The target is an antitoxin from Burkholderiaceae, or possibly one domain of it: MATIAFHPSGVAHPRQAEFAILEQLLATRVRSGADLAELASARVDVGVIDRLSERGLKSDELAFIIPRRTLSHRRQAHERLSPEESDKAIRLARIVAQASATFGDPDKAMAWLRSGLQRFGGRTSLDMASTEHGARLVEEALTQIDEGYFA

The starting design is a 67-residue minibinder: SPEEAEIARLKRRVRRLMREAFRLDPGDPDLLLAVSIKVDNDDITVEQLQAMEAFLLRILRRYAEAQ

This is the structural model for those sequences.
Amino acid sequence: MATIAFHPSGVAHPRQAEFAILEQLLATRVRSGADLAELASARVDVGVIDRLSERGLKSDELAFIIPRRTLSHRRQAHERLSPEESDKAIRLARIVAQASATFGDPDKAMAWLRSGLQRFGGRTSLDMASTEHGARLVEEALTQIDEGYFA
Amino acid sequence: SPEEAEIARLKRRVRRLMREAFRLDPGDPDLLLAVSIKVDNDDITVEQLQAMEAFLLRILRRYAEAQ
């Protein structure tokens, strides 16, 4: 059973959809950020690449996680992603989950992730997500949209 | 239903304000893009539409005051 983080000052439901999508992408329970750190160290199953692809991500958008030849080897040998590859996969999965919850539809989330934004100098959120710092900026933008930065 | 009627009215208002904001370019283009994508969600709520309306009115008022 998955445990959802609780936000005492607000309603818990704004992030429940995000966590459900994240758990589906990672094929594991996620109760906290500490669980994500543990998952990276314990190594993510290669199926995460397939699940991200099923959400509409293309192979060139996933290549920064793991090269194609290495992925084929991992599948053939029944190995999990390395810790570094796992960290990259988790980072992208978090952004896909957050965008999907924020926009309420996977196609709309992908359209937004592929749109050039002024705050990124015309680069897309998906391009920004390939680095740790860029991913943080994307997460901040999605949070502003979802928490009503409109105020 | 009464809720569906209110959602339709709010969507019309938000769309009208978005058209004005795109014309005047009052700032916050990344957030304006996000509103334009979300306003057509089938499961959008009255609360979300009201927040969008408030945002659009705020940026348009700031623009008008800066003129």

The binder docks mainly through its second helix. Pro29 and Asp30 meet the target's Leu117–Arg119 loop, while Ala34, Ile37 and Lys38 lie against a helical surface including target Phe103, Trp112 and Ile145. Binder Val35 and Phe55 touch target Phe150. All structures and binding changes here come from a model's predictions, not from measurement.

Each round mutates the parent, the best design so far. Mutations are always in the binder, and residues numbered above 100 are the target's.

## Round 1

Glu47, in the third helix, has no steady target contact. What's the verdict on E47R?

Prediction: Unfavourable, with weaker binding. The model cannot place the variant reliably, and the contacts don't explain why this charge reversal matters. The parent stays.

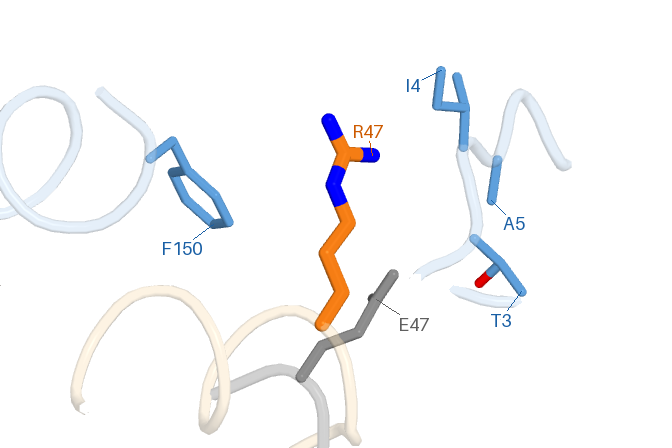
E47R near target Thr3, Ile4, Ala5 and Phe150, with the old side chain gray, the new one orange and target residues blue. Throughout, dashed lines are the polar contacts of just the one model drawn; a bond that most other predictions lack is treated as absent in the text.

## Round 2

In the second helix, Val35 rests on Phe150, and Ile37 on Phe103, Lys108 and Trp112. Are V35I and I37L worth making?

Prediction: Not for binding; little change is expected. Ile35 keeps Phe150, and Leu37 keeps both aromatic partners but not Lys108. These similar hydrophobic side chains probably fill much the same space. Neither is kept.

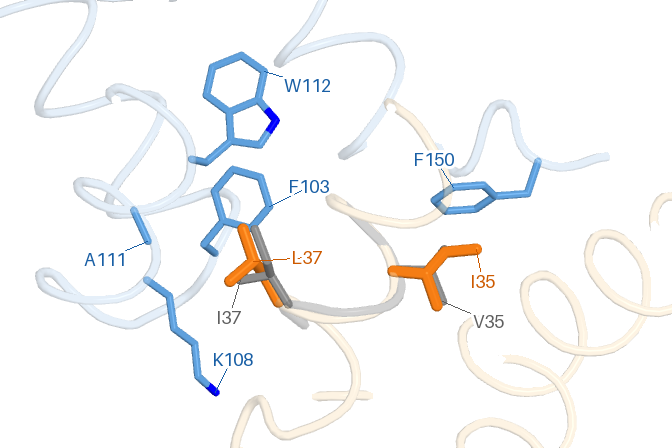
V35I and I37L with target Phe103, Lys108, Trp112 and Phe150.

## Round 3

Ala34 sits against Phe103 and Ile145, close to the hydrophobic contacts of Val35 and Ile37. Are A34I, V35M and I37D likely to hurt the interaction?

Prediction: Yes, they likely hurt it badly. No convincing complex emerges, and the parent stays. Aspartate may bury a charge against aromatic rings, and isoleucine may crowd alanine's space, but their effects cannot be separated.

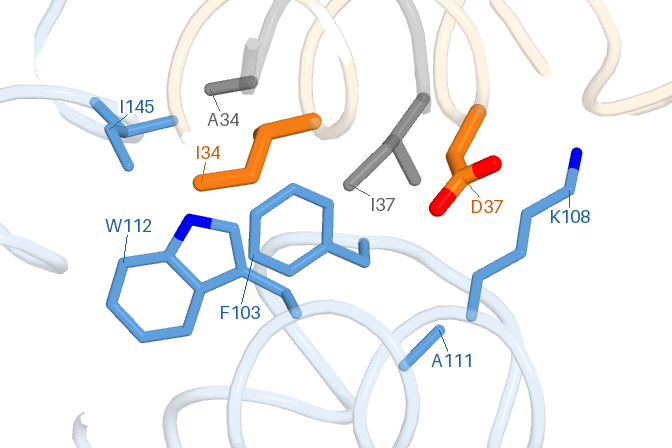
I37D and A34I overlaid on the parent's pose, with target Phe103, Lys108, Trp112 and Ile145.

## Round 4

In the loop after the second helix, Asp40's backbone hydrogen-bonds to Lys108, and Asn41 bonds to Lys108 and Phe103's backbone. Third-helix Arg58 bonds to Phe150's backbone. Do D40A, N41Y and R58L tighten or loosen the complex?

Prediction: They loosen it greatly, leaving its arrangement uncertain. Leucine cannot replace arginine's side-chain hydrogen bond, and tyrosine may be too bulky for position 41, though neither is tested alone. The set is dropped.

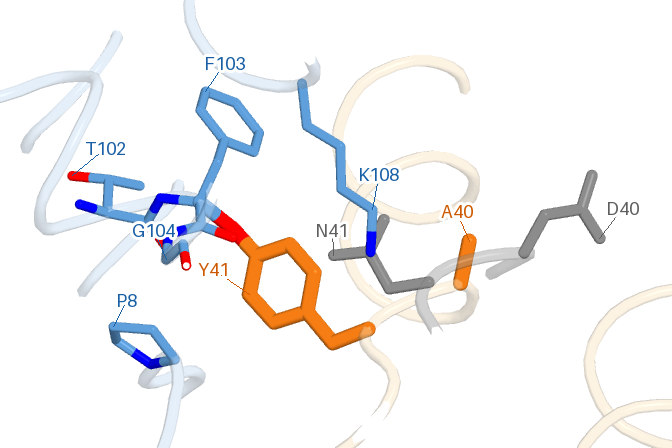
N41Y and D40A with target Thr102, Phe103, Gly104 and Lys108.

## Round 5

Glu4, in the first helix, has no steady contact. Second-helix Leu31 grazes Arg119, Ile145, Tyr149 and Phe150, and Val35 rests on Phe150. Are E4A, L31A and V35I harmful or helpful?

Prediction: Very helpful, and this becomes the parent. Ala4 makes no contact, Ala31 just brushes Phe150, and Ile35 stays against it. Binder Met52 now meets Phe150 and Asn41 nestles against Phe103, while Asp30 loses a salt bridge to Arg119 and Ala34 loses Phe103. Trimming Leu31 may let the helices settle around Phe150, but the three mutations share the credit.

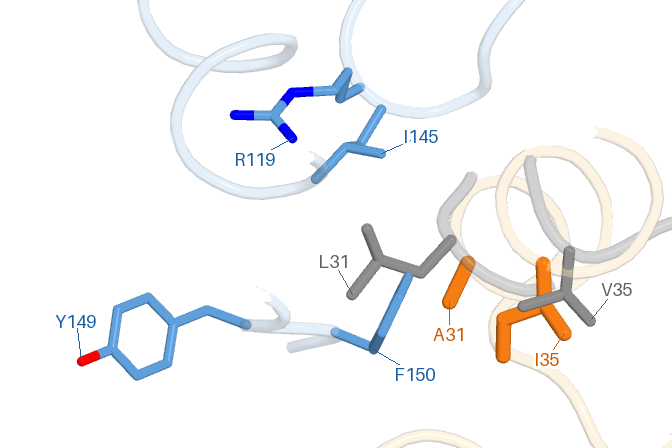
L31A and V35I with target Arg119, Ile145, Tyr149 and Phe150.

## Round 6

Asp30, early in the second helix, lies against Leu117–Arg119 and hydrogen-bonds to the backbone of Gln118 and Arg119. What's the verdict on D30L?

Prediction: Strongly unfavourable, with no dependable docking. Leucine is similar in size but cannot accept hydrogen bonds, so an anchor on the target's loop is probably lost. Asp30 stays.

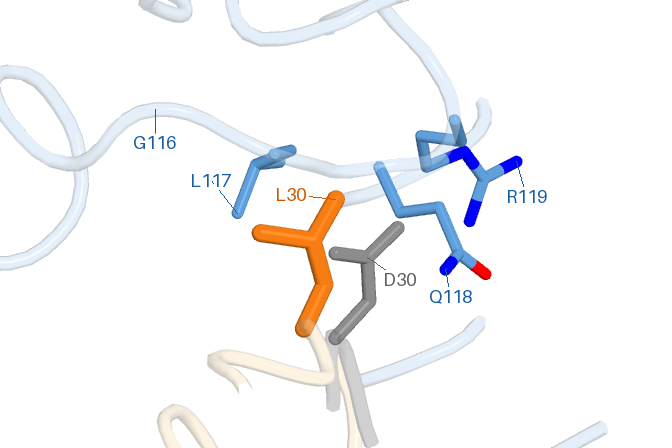
D30L overlaid on the parent's pose, with target Leu117, Gln118 and Arg119.

## Round 7

Ile35 touches Phe150, Asn41 now bonds to the backbone of Thr102 and Phe103, and loop residue Thr45 has no steady contact. Are I35P, N41E and T45Y worth making?

Prediction: Probably not; binding is expected to fall sharply. The model finds no trustworthy fit, and the parent stays. Proline could disrupt the second helix, and glutamate cannot donate hydrogen bonds to backbone carbonyls; either might contribute.

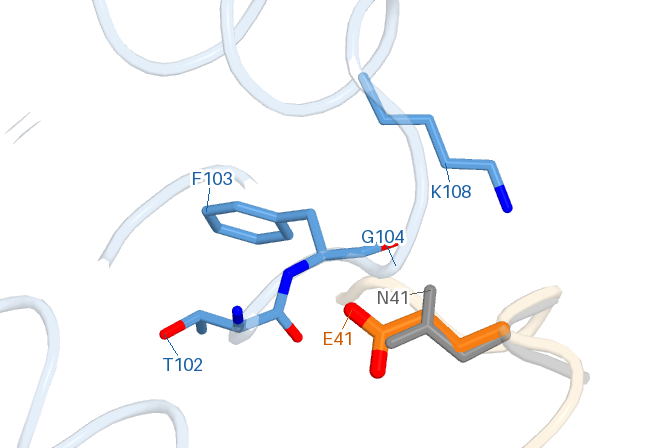
N41E overlaid on the parent's pose, with target Thr102, Phe103, Gly104 and Lys108.

## Round 8

Neither Gly27, in the loop before the second helix, nor third-helix Arg62 steadily touches the target. Are G27D and R62A likely to hurt the interaction?

Prediction: Yes, they likely do. Asp27 gains a backbone hydrogen bond to Gln118 and Ala62 makes no contact, so the contacts don't explain the loss. The loop may need glycine's flexibility. Both are dropped.

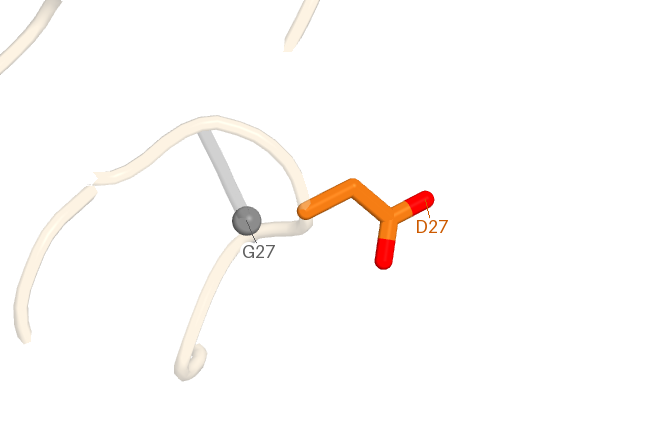
G27D, with no target residue close enough to draw.

## Round 9

Ile37 still lies against Phe103, Lys108 and Trp112. Does I37L alone tighten or loosen the complex?

Prediction: It tightens the modelled complex and is carried forward. Leu37 keeps all three partners, so its shape or greater helix propensity may be responsible. In round 2, paired with V35I on the earlier parent, it brought no gain, suggesting that context matters.

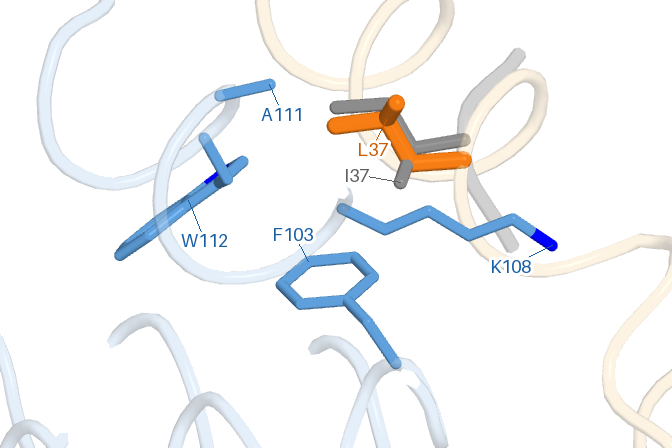
I37L with target Phe103, Lys108, Ala111 and Trp112.

## Round 10

Loop residue Asp28 only brushes Ala151, and Glu47 has no steady contact. Are D28N and E47R harmful or helpful?

Prediction: Helpful, and both join the parent. Asn28 hydrogen-bonds to Ala151's backbone, while Arg47 makes no steady contact. Ala151 ends the target sequence, and an amide may suit it better than an acid. E47R alone fared worse in round 1, which points toward D28N without isolating it.

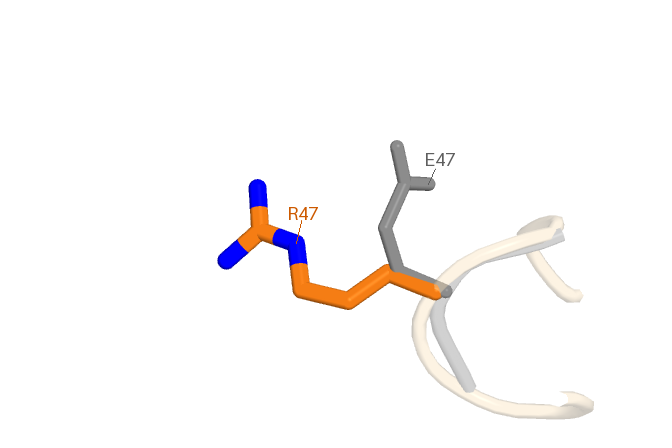
E47R, with no target residue close enough to draw.

## Round 11

Asn41 bonds to the backbone of Thr102 and Phe103, and third-helix Ala51 rests on Gly148. What's the verdict on N41S with A51G?

Prediction: Neutral; binding is about unchanged. Ser41 only grazes Phe103, Gly51 skims Gly148 and Phe150, and Lys38 loses a salt bridge to Asp146. In possible compensation, Asn28 and Phe55 settle against Ala151, and Arg58 bonds to Phe150's backbone. The parent stays.

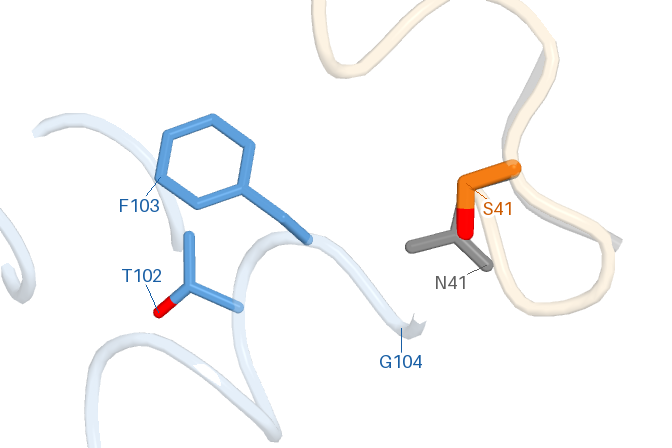
N41S with target Thr102, Phe103 and Gly104.

## Round 12

Ala51 still rests on Gly148. Is A51G worth making alone?

Prediction: Probably not; binding is expected to fall. Gly51 hardly reaches Gly148 or Phe150, although Phe55 gains Ala151. Losing the methyl group may weaken packing and the helix, a cost apparently offset in round 11. Ala51 stays.

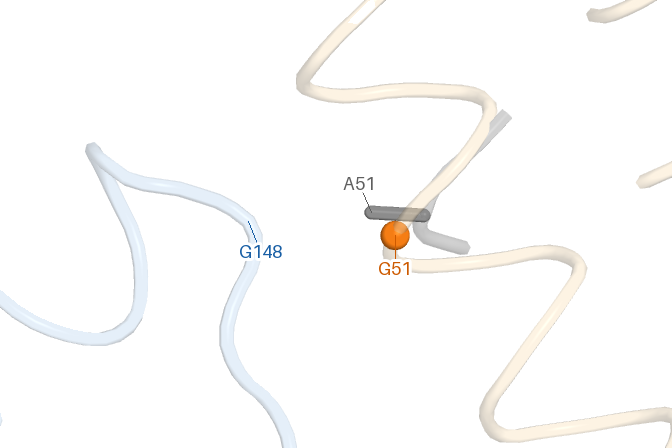
A51G with target Gly148.

## Round 13

Pro29 rests on Gln118. Lys38 lies against Phe103, bonds to Thr102's backbone and forms a salt bridge with Asp146. Asn41 holds its two backbone partners. Are P29K, K38L and N41S likely to hurt the interaction?

Prediction: Yes, severely. Lys29's backbone bonds to Gln118, Leu38 touches Phe103 and Phe150, and Ser41 grazes Phe103 and Lys108. Leu37's backbone gains a bond to Lys108, but binder Gln48 loses its bond to Asp146's backbone. The lost polar links probably outweigh the gains, and the parent stays.

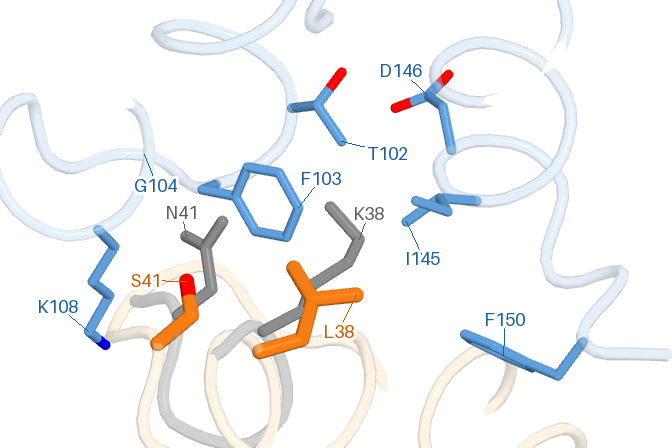
K38L and N41S with target Thr102, Phe103, Lys108, Asp146 and Phe150.

## Round 14

Lys38, in the second helix, links Thr102, Phe103 and Asp146. Does K38L alone tighten or loosen the complex?

Prediction: It loosens the modelled complex greatly. Leu38 meets Phe103 and Phe150 but forms neither the hydrogen bond nor the salt bridge. Gln48 again loses Asp146, and Leu37 trades packing on Lys108 for a backbone bond. Lysine's charged tip seems more valuable than extra hydrophobic contact, and its loss could explain round 13. Lys38 stays.

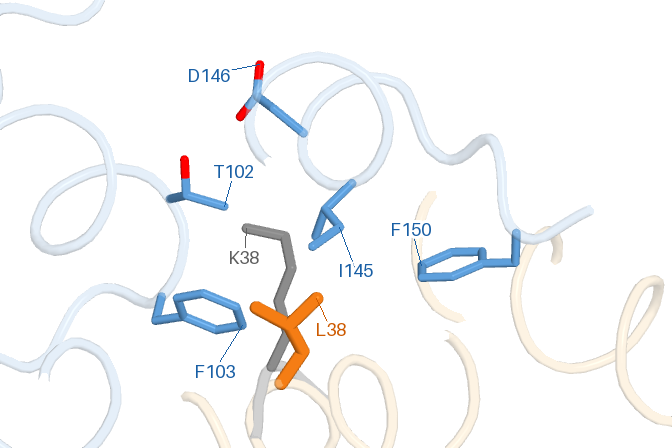
K38L with target Thr102, Phe103, Asp146 and Phe150.

## Round 15

Asp43, in the loop after the second helix, has no steady contact. Is D43V harmful or helpful?

Prediction: Neither; roughly neutral. Val43 also stays clear of the target, which probably explains the tolerance. It is not kept.

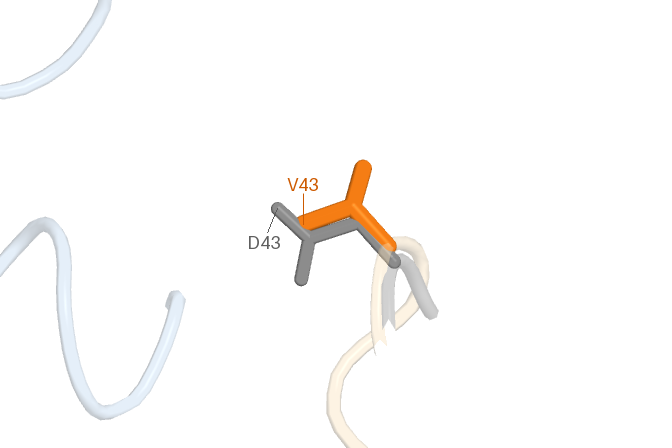
D43V, with no target residue close enough to draw.

## Round 16

Gly27 has no steady contact, and Asn41 bonds to the backbone of Thr102 and Phe103. What's the verdict on G27D with N41S?

Prediction: Unfavourable, with weaker binding, so the parent stays. Asp27 brushes Gln118, and Ser41 skims Thr102–Gly104 without hydrogen bonding. Serine was tolerated in round 11, whereas both variants with Asp27 fare worse, casting more suspicion on G27D.

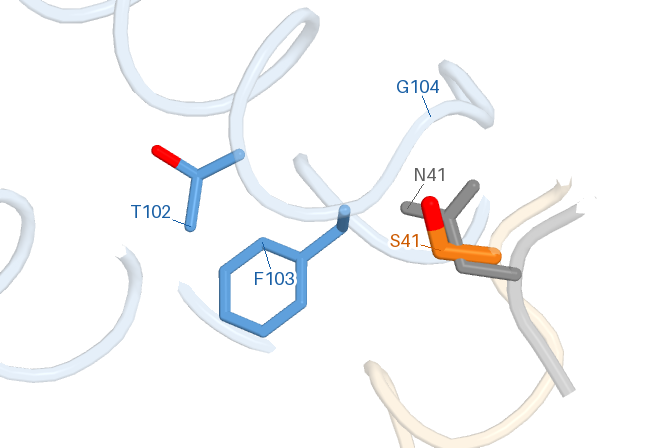
N41S with target Thr102, Phe103 and Gly104.

## What the target wants

The best design comes from round 10, carries E4A, D28N, L31A, V35I, I37L and E47R, and is predicted to bind far better than the start: SPEAAEIARLKRRVRRLMREAFRLDPGNPDALLAISLKVDNDDITVRQLQAMEAFLLRILRRYAEAQ

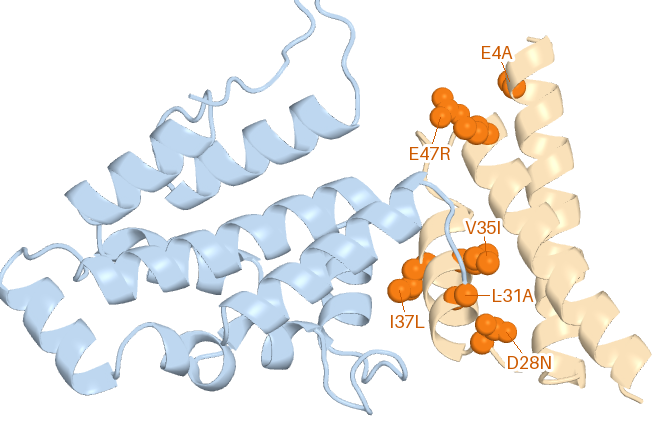
The final complex, with the target pale blue, the binder pale orange and the changed side chains as orange spheres.

The predictions favor a hydrophobic core. Binder Leu37 lies against Phe103 and Trp112, while Ala31, Ile35, Met52 and Phe55 surround Phe150. Small alanines at 34 and 51 fit against Ile145 and Gly148.

Around that core they favor polar anchors, above all Asp30 for the Gln118–Arg119 backbone and Lys38 for Thr102 and Asp146. The amides of Asn28, Asn41 and Gln48 add bonds to the target's backbone, though Asn41 can be replaced in some settings.

They argue against leucine at 30 or 38 and against glycine at 51 on its own. Evidence from combined mutations also cautions against aspartate at 27 or 37, proline at 35, and tyrosine or glutamate at 41.